# Side-chain swaps in a nanobody against a bacterial nucleotidyltransferase

The target, a bacterial polymerase beta nucleotidyltransferase domain-containing protein (possibly just one domain of it): MDYTHTDGLTDKDRQQIREVFASFPQVKQAILYGSRALGRYHSGSDIDLTLILNKGSMLDLTALNQISEALDDLLLPYEIDLSIFEDIDNAELKEHINRVGVIFYN

The starting nanobody: QVQLVESGGGLVQSGDSLRLSCTASGRLSGFKLLGWYRQAPGKRRELVADIMGDGGTNYADSVKGRFTISRDNTKDTVYLQMNSLKPEDTAVYYCNAVSRRNYPSYWGKGTQVTVSS

Modelled complex:
């Protein structure tokens, strides 16, 4: 399900980020949460993304670093906070993501 | 270890306003997510509002338009402005702070809000 364009990103920046995820077959979905998902961002707001992996897939440290480096190489004027949803242990953060998260990449 | 201290609760009448404060013993800017939860007698604890480190806010449907969460990083304090209070808002209100994805949240001890009809 695509969300509305309330995240404050240009179409080009959004597509570039999605293309990075598409190059890693372990990634099933990327979920946007936080201020940009809520439409409550400012120009310095982080891009908060958490990944859902395909069943049976794992991202080792090397693969996760490669995704992070590919995102950094886009030279976007944003900080991207990247995590794997299954690895999040904090219950309040997981519930926040479940309440406000929107599918960014599918 | 970070401690959270709530204040501002009390007994008020329906339609009144209250402002809750939650002051952290550490820097508030280091928390990824801050929130207010409440628990009424016999009910489960529920989210009232949360705020991201960069200011994004989210509210429970039952309080939208009446409550406002905000933060002041210079005072290491998060606020909950509660307007048009109703008896169903009666609860113990807890401050919650998330520092890291893989670390338990910090919780305050709570402050009682009682709204009489």

The site combined a helical face bearing the target's Glu92, Leu93, His96 and Arg99, acidic strand residues Asp48 and Asp81, and loops around Tyr33, Arg40 and Asn90. The nanobody's CDR1 reached the acidic strands, CDR2 spanned from His96 to the region around Ser35, and CDR3 ran along the Asn90 loop.

All structures and binding outcomes here were computed, and none came from an assay. Residues are numbered sequentially along each chain, without an antibody scheme. Each mutant was compared with its parent, the best design up to that point.

## 1. Position 54

With glutamate in place of Asp54 in CDR2, predicted binding was about the same. The aspartate had hydrogen-bonded to the target's Ser35 and Ser45, whereas the longer glutamate lay against the target's His42 and bonded to it instead. The binder's Gly56 also lost its backbone bond to Ser35. One set of polar contacts seemed to have been traded for another of similar worth, and the starting design remained the parent.

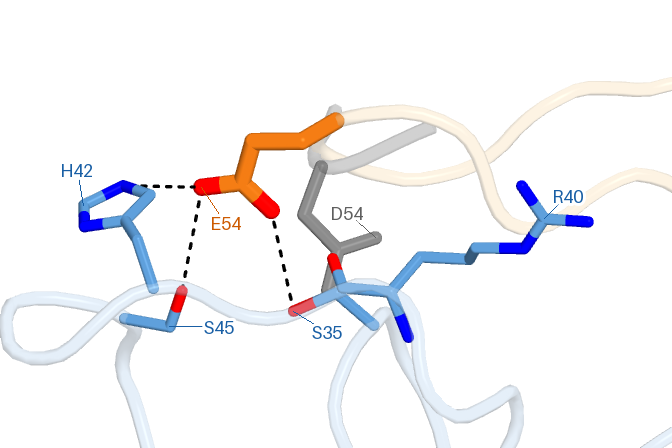
Glutamate (orange) in place of Asp54 (gray, overlaid on the new pose), with the target's Ser35, Arg40, His42 and Ser45 in blue. Throughout, dashed lines are the polar contacts of just the one model drawn; the discussion ignores those that don't recur across predictions.

## 2. Position 52

Phenylalanine in place of Met52 in CDR2 was expected to help. Methionine had rested on the target's Gly34 and His96. The ring kept those contacts and extended to the target's Tyr33 and Asp48, while its backbone hydrogen-bonded to Ser35. A broad, rigid side chain probably filled this space better, enough to outweigh the binder's Asp54 losing its serine partners. This mutant became the parent.

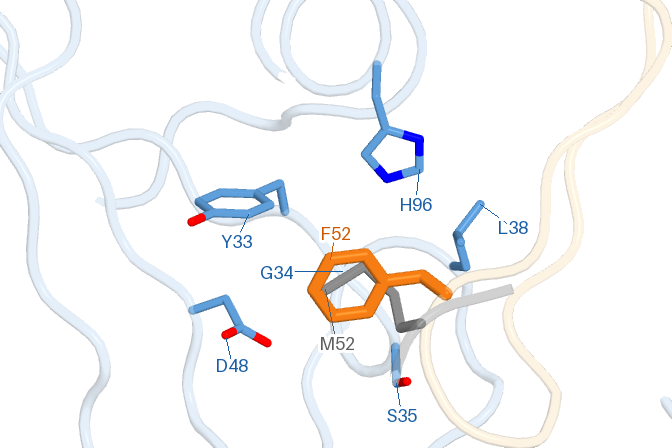
Phenylalanine in place of Met52, with the target's Tyr33, Gly34, Ser35, Leu38, Asp48 and His96.

## 3. Positions 98 and 103

Two CDR3 swaps, asparagine in place of Val98 and threonine in place of Tyr103, made predicted binding much weaker. Asn98 lay against the target's Asn90 as valine had and added a hydrogen bond, and Thr103 preserved the backbone bond to that residue. The binder's Ser105, however, lost its own bond to Asn90. These small shifts did not readily explain so large a drop, and neither swap could be blamed individually. Both were discarded.

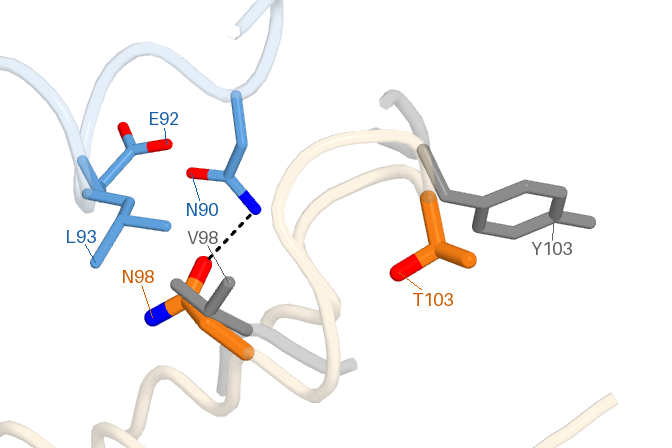
Asparagine in place of Val98 and threonine in place of Tyr103, with the target's Asn90, Glu92 and Leu93.

## 4. Position 53

Asparagine in place of Gly53 in CDR2 was expected to hurt. Glycine had only grazed the target's Ser35, and asparagine found no lasting partner. The binder's Asp54 and Gly56 regained their original hydrogen bonds, but its Lys32 lost a salt bridge to the target's Asp46. The loop may have needed glycine's backbone freedom here, and the parent kept it.

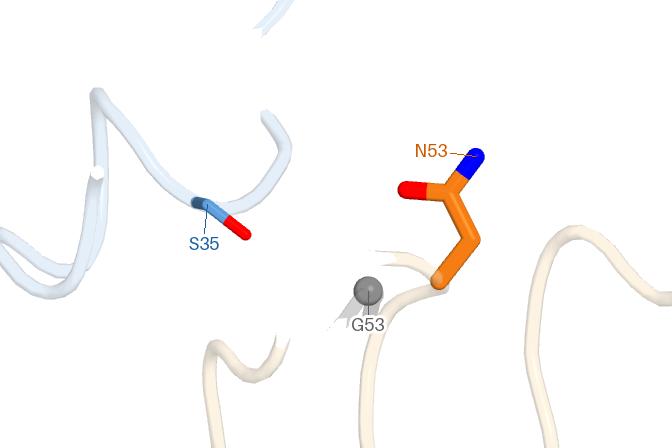
Asparagine in place of Gly53, with the target's Ser35.

## 5. Positions 50 and 58

Predicted binding grew stronger with glutamate in place of Asp50 and leucine in place of Asn58, both in CDR2. Glu50 retained the salt bridge to the target's Arg99 and the hydrogen bond to His96, and its longer chain also leaned on that histidine. Asn58 had touched the target's Val100, whereas leucine met Leu38, a natural hydrophobic pairing. Either swap or both could have supplied the gain, and they entered the new parent together.

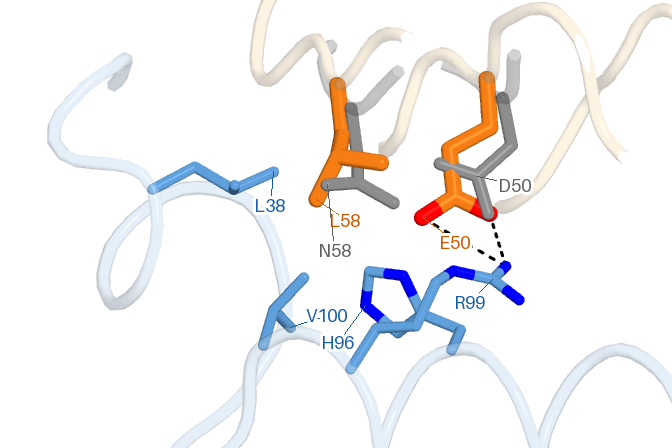
Glutamate in place of Asp50 and leucine in place of Asn58, with the target's Leu38, His96, Arg99 and Val100.

## 6. Positions 32 and 56

Leucine in place of Lys32 in CDR1, together with leucine in place of Gly56 in CDR2, was expected to hurt badly. Lysine had formed salt bridges with the target's Asp46, Asp48 and Asp81, while its uncharged replacement hardly reached the surface. Leu56 did settle against the target's Leu38 and Arg40, which glycine had only brushed. Leaving the acidic cluster without that positive charge was a plausible cost, though Leu56 could also have contributed. Neither swap was kept.

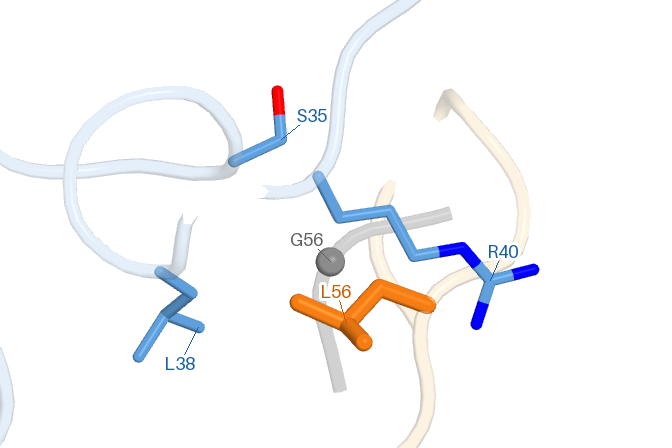
Leucine in place of Gly56, with the target's Ser35, Leu38 and Arg40.

## 7. Positions 33 and 58

Valine in place of Leu33 in CDR1 and arginine in place of Leu58 in CDR2 left predicted binding far weaker. In the parent, Leu33 had sat against the target's Leu93 and His96, and Leu58 against Leu38. The mutant could not be placed reliably on the target, so its contacts were unknown. Shortening one hydrophobic side chain and charging another may have undermined the fit, and both leucines stayed.

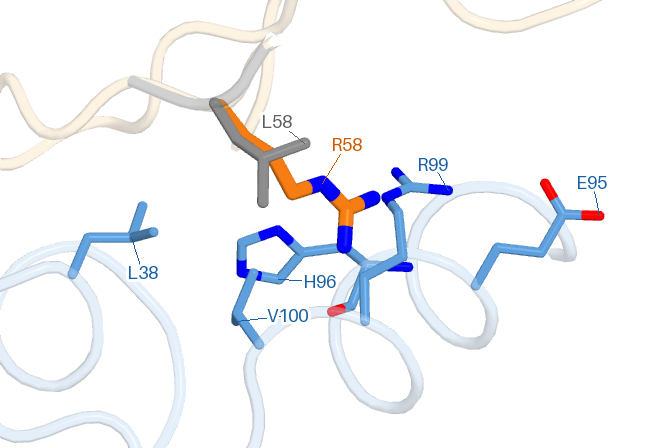
Arginine in place of Leu58, overlaid on the parent's pose, with the target's Leu38, Glu95, His96, Arg99 and Val100.

## 8. Position 104

With alanine in place of Pro104 in CDR3, predicted binding weakened. Both residues made only glancing contact with the target's Asn90, but the interface changed elsewhere. The binder's Arg101 lost its salt bridge to the target's Asp81, and the binder's Leu33 came off Leu93. New polar contacts, including one from the binder's Arg100 to the target's Asp46, apparently did not compensate. Proline, which may have held the loop in shape, was retained.

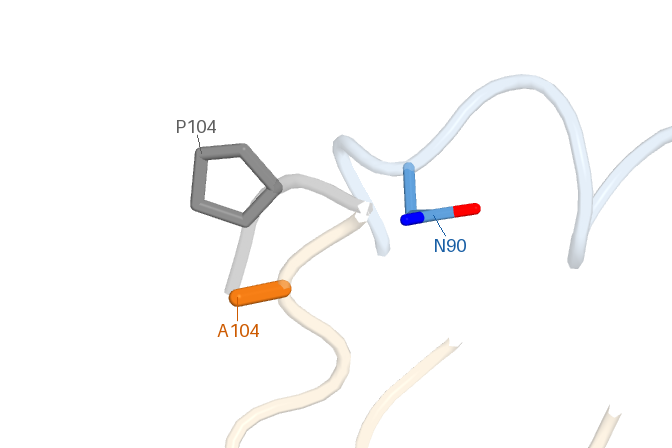
Alanine in place of Pro104, with the parent overlaid on the new pose and the target's Asn90 drawn.

## 9. Position 52

Isoleucine in place of Phe52 was expected to hurt. It still touched the target's Gly34 and His96 and picked up Leu38, but gave up Tyr33, Asp48 and the backbone bond to Ser35. Hydrophobicity alone seemed insufficient, since the compact, branched side chain could not span the same surface as the ring. The parent was unchanged.

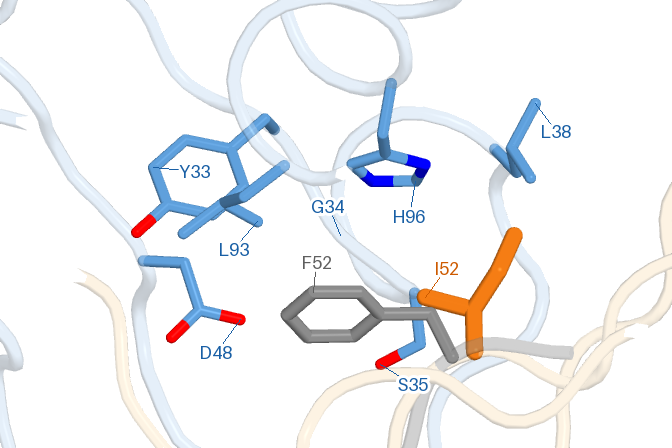
Isoleucine in place of Phe52, with the target's Tyr33, Gly34, Ser35, Leu38, Asp48, Leu93 and His96.

## 10. Positions 54 and 102

Glutamate in place of Asp54 in CDR2 and arginine in place of Asn102 in CDR3 made little difference to predicted binding. Asp54 had by now been bonding to the target's His42, and glutamate held no stable contact. Arg102 exchanged a hydrogen bond to the backbone of the target's Asp89 for a salt bridge with its side chain. The effects may have cancelled, or both may have been small. Neither swap was carried forward.

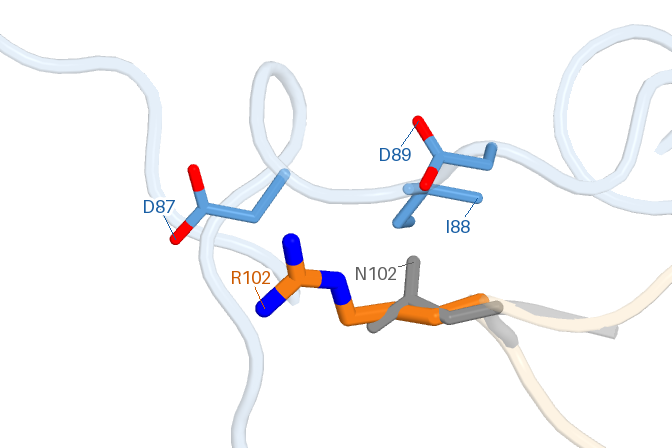
Arginine in place of Asn102, with the target's Asp87, Ile88 and Asp89.

## 11. Position 55

Glutamine in place of Gly55 in CDR2 strengthened predicted binding. Glycine had scarcely met the target's Arg40, whereas glutamine hydrogen-bonded to the backbone of Tyr41 and lay against His42. The binder's Gly56 also gained a backbone-to-backbone bond with Arg40, although Asp54 lost its bond to His42. The long, neutral amide appeared to fasten CDR2 to this target loop, and the mutant became the parent.

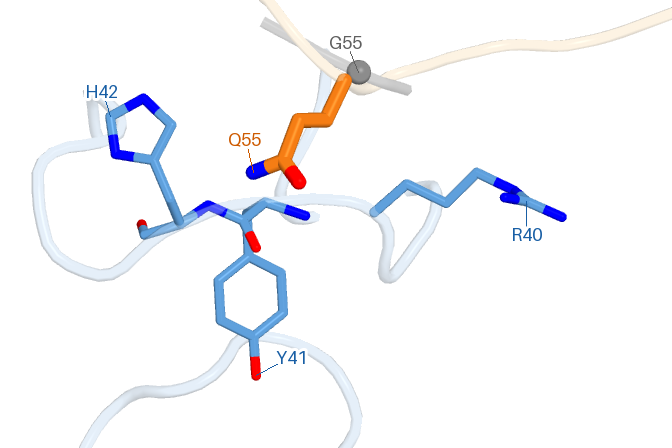
Glutamine in place of Gly55, with the target's Arg40, Tyr41 and His42.

## 12. Position 52

Predicted binding fell sharply with asparagine in place of Phe52. The small polar side chain gave up the ring's packing and only skimmed the target's Gly34, Ser35 and Leu38. The binder's Gln55 and Gly56 also lost their bonds to the target's backbone, and Leu58 left Leu38. This suggested that the ring supported much of CDR2, and the swap was dropped.

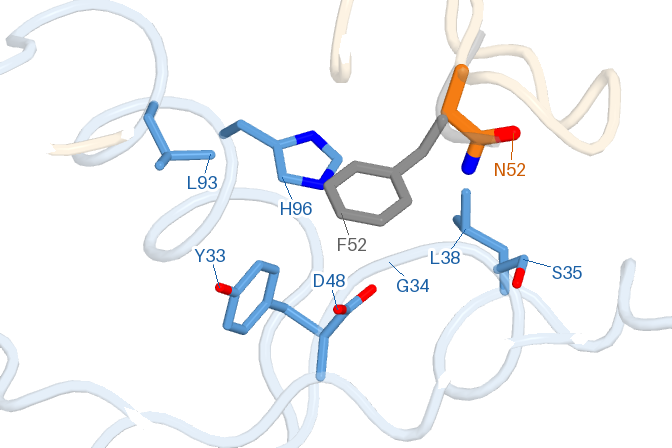
Asparagine in place of Phe52, with the target's Tyr33, Gly34, Ser35, Leu38, Asp48, Leu93 and His96.

## 13. Positions 96 and 103

In CDR3, histidine in place of Asn96 and proline in place of Tyr103 were expected to hurt greatly. The histidine pressed on the target's Glu92, which asparagine had hardly reached. Proline, which has no backbone NH and restricts loop shape, lost Tyr103's backbone bond to the target's Asn90, though the binder's Pro104 formed one instead. The binder's Arg101, Gly56 and Leu58 lost contacts too. The disturbance could have come from either swap, and both were rejected.

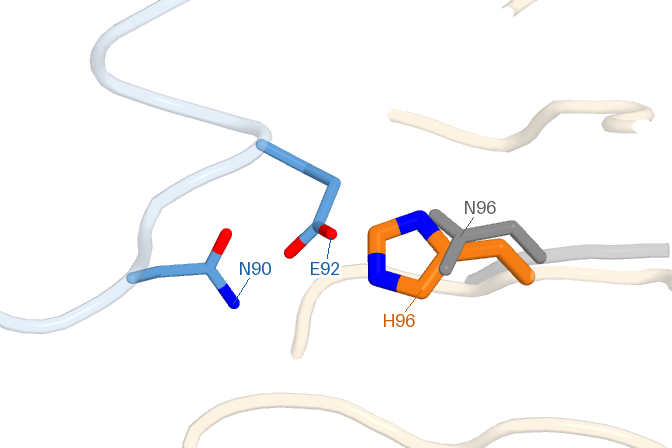
Histidine in place of Asn96, with the target's Asn90 and Glu92.

## 14. Positions 52 and 58

With isoleucine in place of both Phe52 and Leu58, predicted binding was weaker. Ile52 kept the target's Tyr33, Gly34 and His96 but missed Asp48, while Ile58 stayed on Leu38 and added Val100. The binder's Thr57 bonded to the target's Arg40 as Gly56 let go of it. Ile52 alone had been unfavorable in mutant 9, making it the likelier cause and leaving the worth of Ile58 unsettled. The parent stood.

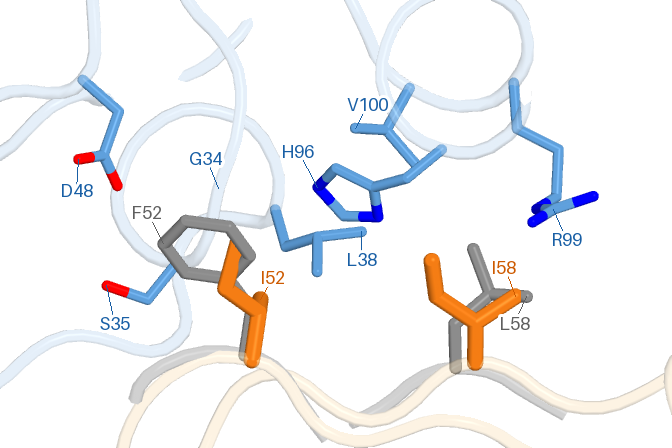
Isoleucine in place of Phe52 and of Leu58, with the target's Gly34, Ser35, Leu38, Asp48, His96, Arg99 and Val100.

## 15. Position 56

Arginine in place of Gly56 made predicted binding much weaker. Glycine had bonded backbone to backbone with the target's Arg40. Arginine hydrogen-bonded to the backbone of Ser35 and Arg40 and lay on Leu38 and Arg40, but brought positive charges together. The whole pose shifted, and the binder's Gln55 lost its bond to the target's Tyr41. Bulk, perhaps aggravated by repulsion, seemed responsible, and glycine stayed.

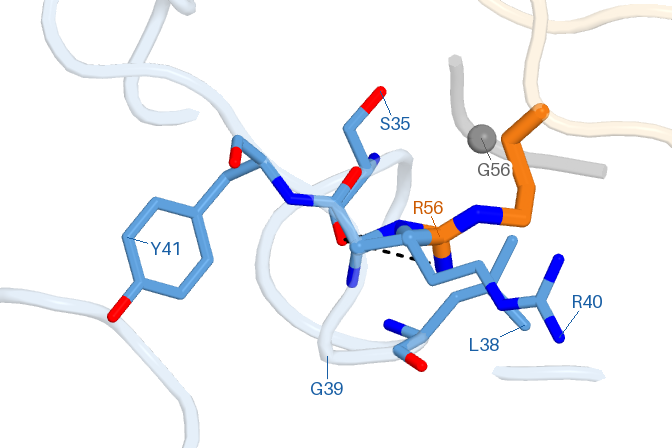
Arginine in place of Gly56, with the target's Ser35, Leu38, Gly39, Arg40 and Tyr41.

## 16. Position 56

Tyrosine in place of Gly56 was expected to hurt severely. The ring rested on the target's Leu38 and Arg40, but glycine's backbone bond disappeared, as did the binder's contacts from Gln55 to Tyr41 and from Leu58 to Leu38. Because a neutral side chain also fared poorly, crowding or lost backbone flexibility explained this position better than charge alone. The swap was not kept.

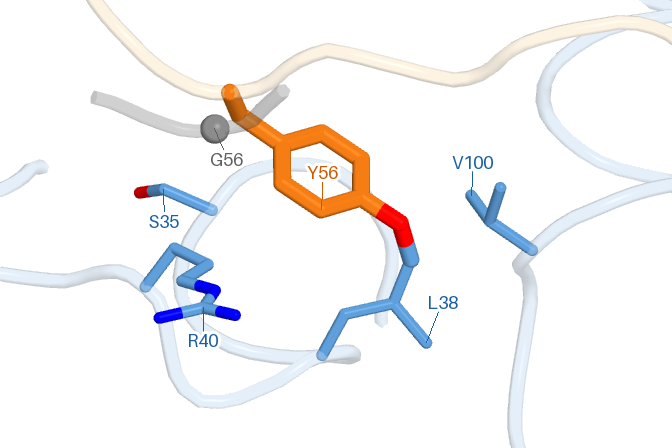
Tyrosine in place of Gly56, with the target's Ser35, Leu38, Arg40 and Val100.

## The resulting design

Mutant 11 was the best overall, with a confidently modelled interface and far stronger predicted binding than the start. It carried Glu50, Phe52, Gln55 and Leu58, all in CDR2.

Its sequence: QVQLVESGGGLVQSGDSLRLSCTASGRLSGFKLLGWYRQAPGKRRELVAEIFGDQGTLYADSVKGRFTISRDNTKDTVYLQMNSLKPEDTAVYYCNAVSRRNYPSYWGKGTQVTVSS

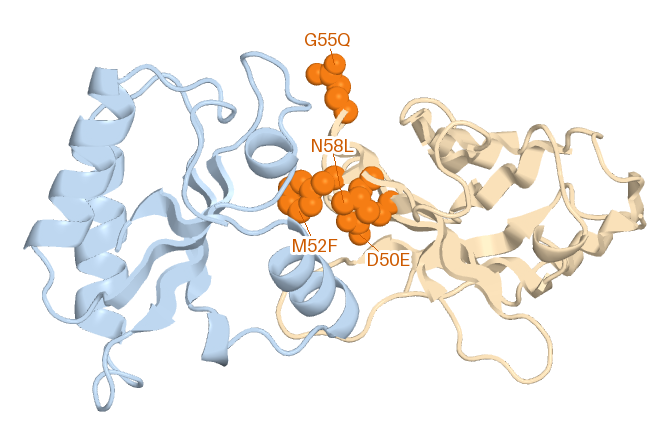
The final complex, with the target in pale blue, the nanobody in pale orange and the side chains that differ from the start as orange spheres.

## What this target wants from a binder

The predictions favored a broad aromatic side chain at binder position 52, covering the target's Tyr33, Gly34, Asp48 and His96, and glutamine at 55 to engage Tyr41 and His42. Glutamate at 50, facing the target's Arg99, and leucine at 58, facing Leu38, were favored as a pair.

The best model also kept the binder's Lys32 and Arg101 at the target's acidic patch, and its Leu33 on Leu93 and His96. CDR3 gripped the target's Asp89 and Asn90 through backbone bonds, with the binder's Val98 and Ser105 also meeting Asn90. Framework residues Tyr37 and Trp107 lay on the target's Glu92, and Leu47 on Arg99. These roles were inferred from contacts and combined swaps, since none was tested alone.

In the binder, the predictions argued against smaller or polar side chains at 52, and against replacing Gly53, Gly56 or Pro104, whose value probably lay in loop shape. Position 54 accepted either acidic residue. Added contacts were no advantage in themselves, as they often came at the expense of those their neighbors already made.